# Interface mutations in a minibinder against a Nif11 domain-containing protein

The site on this bacterial Nif11 domain-containing protein poses a problem of mixed chemistry. Its helices present aliphatic and aromatic side chains among charges of both signs, next to a largely polar loop. A binder has to cover the nonpolar surface while leaving the polar groups with either a partner or access to water.

Target sequence: MSVQTALQFIEKLRVDEELKKRLLIKSNTPELESFVKLGAEVGLRFTVEQLKAAHKQDWAMRWLVYNS

Starting sequence of the 94-residue minibinder: MEDRLIDEARAKVEAAETIPEQIRIMLDLFDSLIAEARRQNTPDEARRIIIILDGRIDFAIYIESNIHDPNFTPEDVRTFIRRILRETKDGLNQ

All structures and binding effects described here are computed rather than measured. Each variant is made from, and compared with, the parent sequence, meaning the best design up to that point.

## Variant 1: D54→T

With D54→T, predicted binding to the target drops. In the parent sequence, D54 on binder helix 3 lies against target K20 and forms a salt bridge with it. The variant cannot be placed reliably, so its contacts are unknown. The short, branched threonine may be less able to present a polar group to the lysine. The mutation is not kept.

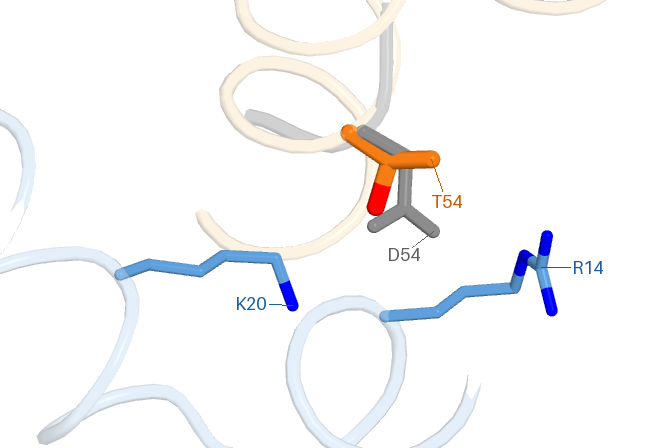
D54→T is shown with target R14 and K20, with the old side chain in gray, the new one in orange and target residues in blue. Throughout, dashed lines are the polar contacts of just the one model drawn; some don't hold up in repeat predictions, and the text doesn't count them.

## Variant 2: L53→F

L53→F is computed to be an affinity-reducing change. Binder L53, on helix 3, rests against target K20, whose methylene chain offers some nonpolar surface. No dependable model of the new complex emerges, but a larger, rigid ring may fit this space less well. Leucine stays.

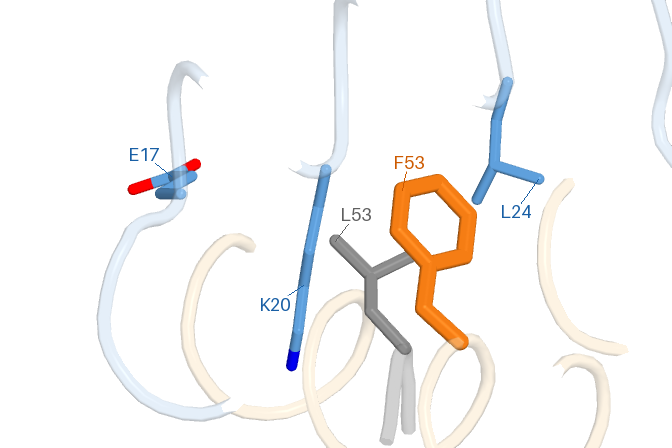
L53→F is shown with target E17, K20 and L24.

## Variant 3: R56→T

If R56→T is introduced, a large impairment of binding is expected. R56 extends from binder helix 3 to target L24 and the loop residue N28, with hydrogen bonding to N28 that includes its backbone. The variant's position is uncertain, but threonine is probably too short to span that distance. The parent sequence is unchanged.

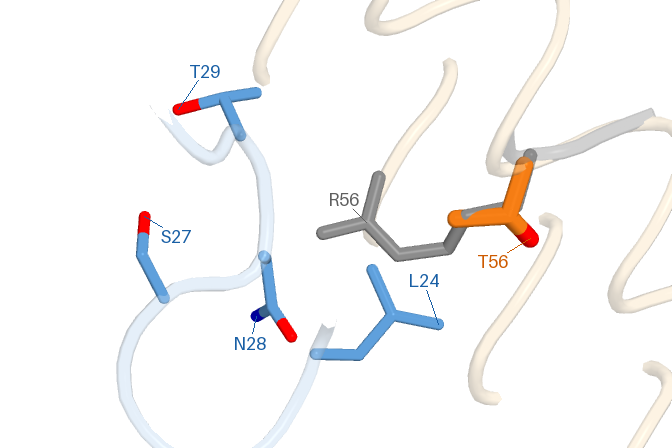
R56→T is overlaid on the parent pose, with target L24, S27, N28 and T29.

## Variant 4: D58→S/F80→R

Bearing D58→S/F80→R, the binder is predicted to bind much less strongly. Binder D58, on helix 3, hydrogen-bonds to target H55, touches target W59 and forms a salt bridge with target R62, despite lying near the like charge of the target's own D58. Binder F80, on helix 4, also contacts W59.

The new contacts cannot be assigned. Serine gives up the negative charge, and arginine replaces a nonpolar ring with a cation, so either or both could be responsible. Neither is carried forward.

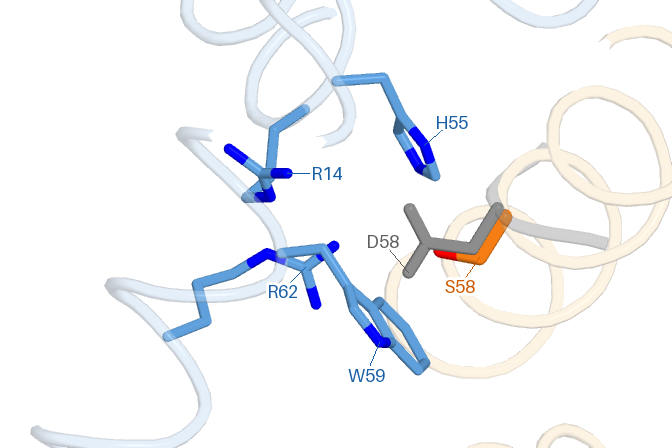
D58→S is overlaid on the parent pose, with target R14, H55, W59 and R62.

## Variant 5: D54→N/I84→L

Given D54→N/I84→L, predicted binding rises sharply. Binder N54 replaces the salt bridge to target K20 with a hydrogen bond, and it also contacts target R14 and hydrogen-bonds to its backbone. On binder helix 4, L84 meets target W59, as isoleucine does in the parent sequence. Elsewhere, binder D90 settles against target Y66, while binder R83 loses its hydrogen bond to the W59 backbone and is no longer close to the like-charged target R62.

An amide can donate as well as accept hydrogen bonds, which may suit a site offering both backbone and a lysine. Leucine may also fit the tryptophan better, and the two contributions cannot be separated. Both mutations enter the parent sequence.

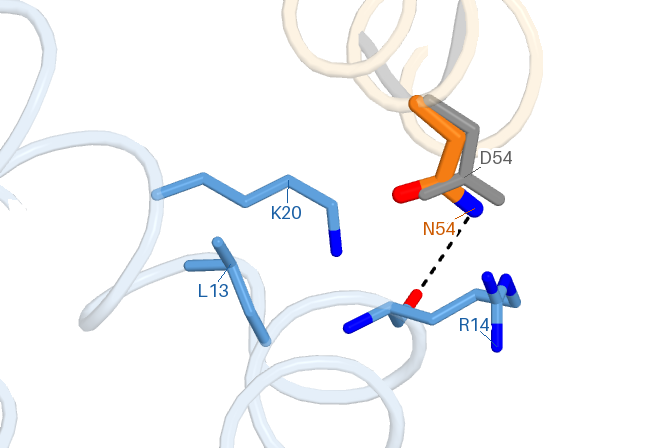
D54→N is shown with target L13, R14 and K20.

## Variant 6: F80→L

In the modelled complex, F80→L is an affinity-reducing mutation. Leucine still touches target W59, and binder R83 regains its hydrogen bond to that residue's backbone, so the contacts alone do not explain the decline. A broad aromatic ring may complement the indole better than an aliphatic group does. F80 is retained.

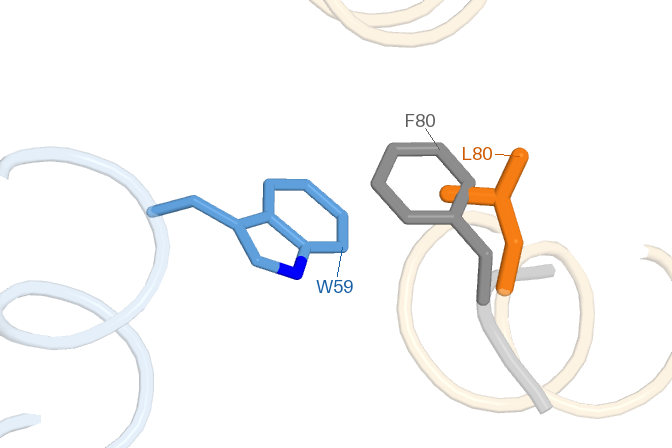
F80→L is shown with target W59.

## Variant 7: L27→Y

When L27→Y is introduced, the prediction is impaired binding. L27, on binder helix 2, lies against target N28 and T29, whereas tyrosine touches only T29. Binder R56 also loses its hydrogen bond to N28, and binder D90 its packing against target Y66. The bulkier ring plausibly disturbs how the loop meets the arginine. The mutation is set aside.

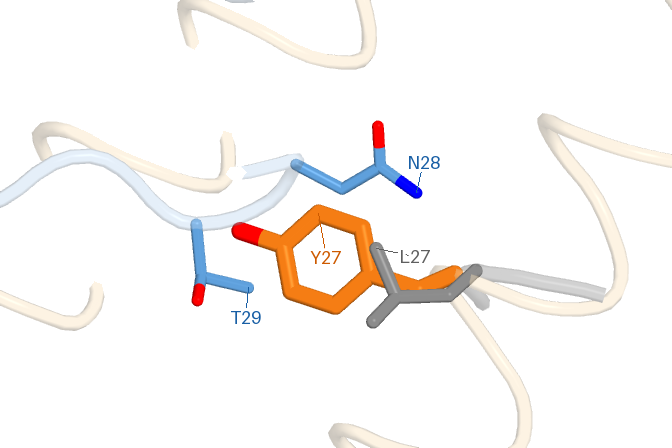
L27→Y is shown with target N28 and T29.

## Variant 8: I61→S

Carrying I61→S, the binder is expected to hold the target far more weakly. I61, on binder helix 3, sits against the rings of target F35 and H55. The variant has no well-defined binding mode, but a small hydroxyl side chain would probably leave those rings poorly covered. Isoleucine remains.

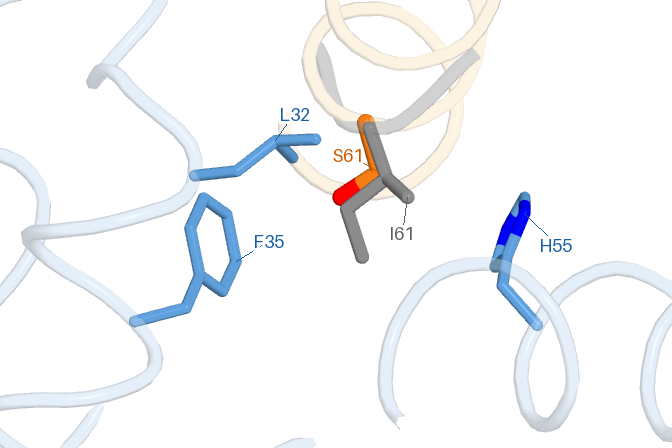
I61→S is overlaid on the parent pose, with target L32, F35 and H55.

## Variant 9: D58→H/L84→K

With D58→H/L84→K, computed binding drops steeply. In the parent sequence, binder D58 hydrogen-bonds to target H55 and pairs with target R62, while binder L84 contacts target W59. The new arrangement is unresolved. As in variant 4, an acid is removed and a cation replaces a nonpolar neighbor of W59, so the cost cannot be assigned to either mutation. Both are discarded.

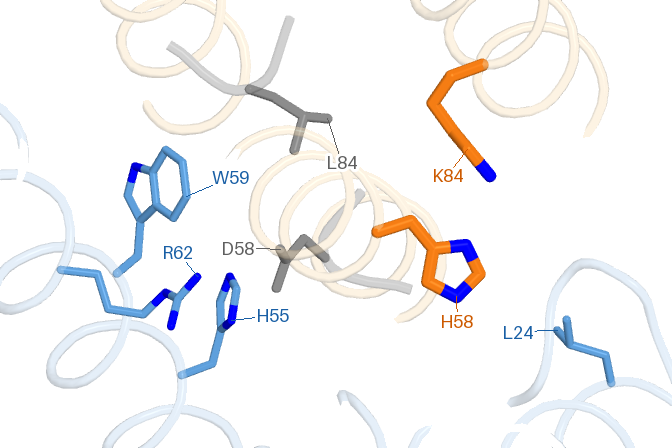
D58→H/L84→K is shown with target L24, H55, W59 and R62.

## Variant 10: E64→K

E64→K is predicted to be an affinity-enhancing change. E64, on binder helix 3, contacts only target L32. Lysine keeps that contact, extends to target T29 and E31, and forms a salt bridge with E31. Binder R83 recovers its hydrogen bond to the target W59 backbone, while packing is lost between binder L27 and target T29 and between binder D90 and target Y66.

The likely benefit is a complementary charge beside the loop's glutamate. K64 joins N54 and L84 in the parent sequence.

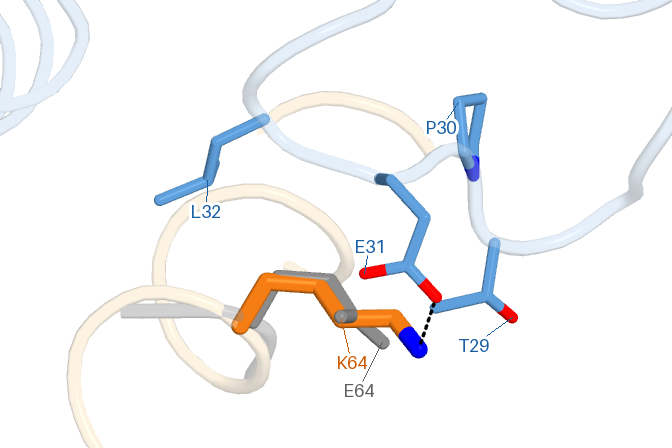
E64→K is shown with target T29, P30, E31 and L32.

## Variant 11: R56→H

If R56→H is introduced, the computed result is a severe impairment of binding. Binder R56 in the current parent sequence touches target L24 and N28 and hydrogen-bonds to N28. The histidine variant cannot be positioned with confidence. Its shorter, mostly neutral side chain probably cannot reproduce the reach of arginine, which is kept.

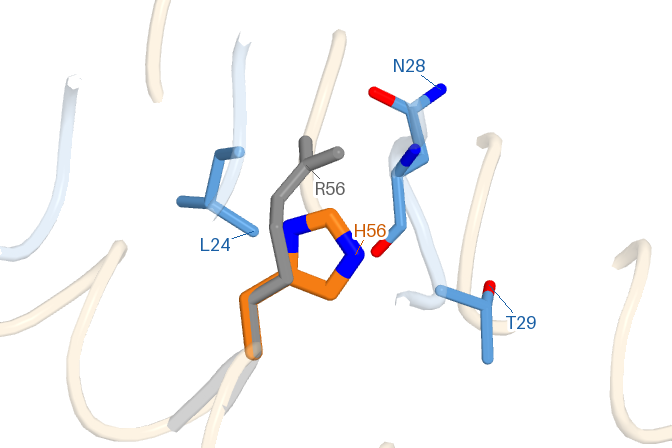
R56→H is overlaid on the parent pose, with target L24, N28 and T29.

## Variant 12: R56→Y

Bearing R56→Y, the binder is modelled as binding far less strongly. The structure is too uncertain to show whether any contact with target L24 or N28 survives. Tyrosine is large and can hydrogen-bond, which suggests that this position also depends on the flexibility, charge or guanidinium geometry of arginine. The parent sequence stands.

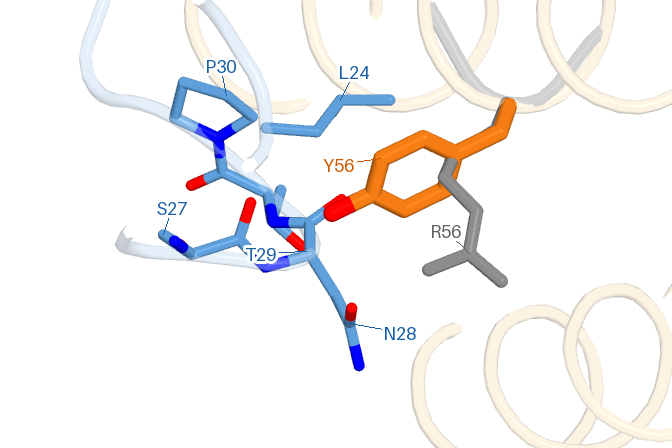
R56→Y is overlaid on the parent pose, with target L24, S27, N28, T29 and P30.

## Variant 13: R83→Q

Given R83→Q, predicted binding stays about level. R83, on binder helix 4, lies against target W59 and W63 and hydrogen-bonds to the W59 backbone, but it is close to the positive target R62. Glutamine loses both that bond and the like-charge pairing, keeps the tryptophan contacts and adds target Y66. Binder R86 gains a hydrogen bond to target N67, and binder D58 loses contact with W59. These changes may roughly cancel, and the mutation is not adopted.

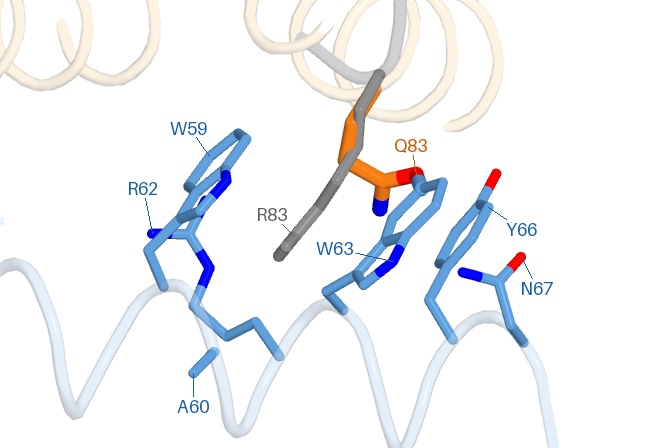
R83→Q is shown with target W59, A60, R62, W63, Y66 and N67.

## Variant 14: R56→S

R56→S is computed to be a strongly affinity-reducing change. No trustworthy geometry is available, but serine seems too small to replace the arginine's contact with target L24 or its hydrogen bond to target N28. This agrees with the result for threonine, and binder R56 is retained.

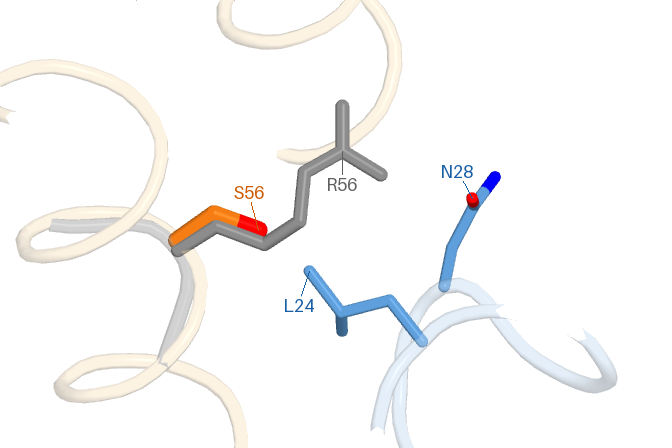
R56→S is overlaid on the parent pose, with target L24 and N28.

## Variant 15: I50→S

When I50→S is introduced, binding is expected to improve. I50, on binder helix 3, places a nonpolar group against target E17, whereas serine forms a hydrogen bond with it. A hydroxyl is plausibly the better neighbor for a carboxylate. Elsewhere, binder L27 regains contact with target T29, and binder E87 comes against target Y66 while losing its salt bridge to target R62. S50 is carried into the parent sequence.

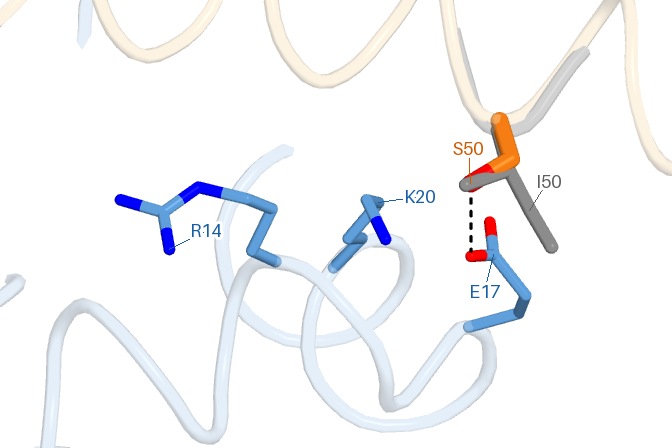
I50→S is shown with target R14, E17 and K20.

## Variant 16: R83→Q

Carrying R83→Q, now alongside S50, the binder is predicted to bind with essentially unchanged strength. Glutamine again contacts target W59, W63 and Y66, giving up the backbone hydrogen bond and the like-charge approach to target R62. Binder R86 hydrogen-bonds to target N67, binder E87 recovers its salt bridge with R62, and binder D58 parts from W59. The exchange again appears balanced, and R83 stays.

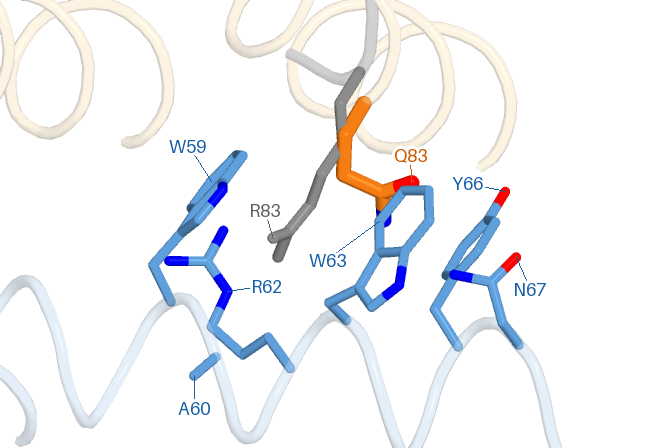
R83→Q is shown with target W59, A60, R62, W63, Y66 and N67.

## Variant 17: E87→M

With E87→M, computed binding remains roughly level. E87, on binder helix 4, touches target Y66, and methionine extends this contact to target W59 and W63. Binder R83, however, loses its packing and backbone hydrogen bond with W59. The new nonpolar contacts may simply replace those of the arginine. The mutation is not kept.

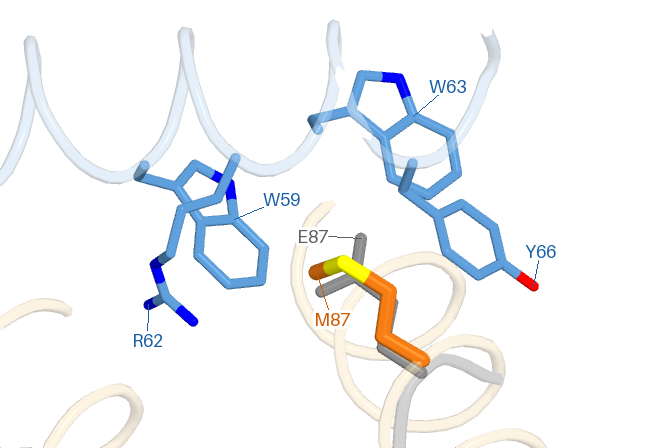
E87→M is shown with target W59, R62, W63 and Y66.

## Combined mutations: I50→S/D54→N/E64→K/I84→L

The best design overall is variant 15. It is predicted to bind far better than the starting sequence, and its interface is modelled with confidence.

Final sequence: MEDRLIDEARAKVEAAETIPEQIRIMLDLFDSLIAEARRQNTPDEARRISIILNGRIDFAIYIKSNIHDPNFTPEDVRTFIRRLLRETKDGLNQ

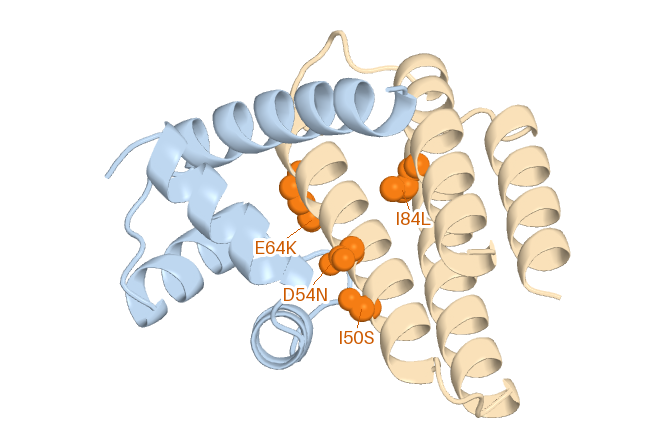
The whole final complex is shown with the target in pale blue, the binder in pale orange and the side chains that differ from the start as orange spheres.

## What the predictions favor

Binder helix 3 carries much of the interface. At its center, the predictions favor nonpolar bulk at position 61, against target F35 and H55. Binder I57 covers the neighboring hydrophobic surface, although it is not varied. Around this center, they favor polar groups matched to their partners: serine at 50 for target E17, arginine at 56 for target L24 and N28, and lysine at 64 for target E31. Asparagine at 54, facing target R14 and K20, is favored jointly with leucine at 84.

On binder helix 4, the preferred design sets an aromatic residue at 80 and an aliphatic one at 84 against target W59, with binder D58 on helix 3 engaging target H55 and R62 nearby. Binder positions 83 and 87 are more tolerant, accepting glutamine and methionine, respectively, with little predicted effect.

The predictions argue most strongly against replacing binder R56, placing a small polar residue at 61, or removing the acid at 58 while adding a cation at 80 or 84. They also disfavor aromatic rings in place of the binder's leucines at 27 and 53, threonine at 54 and leucine at 80.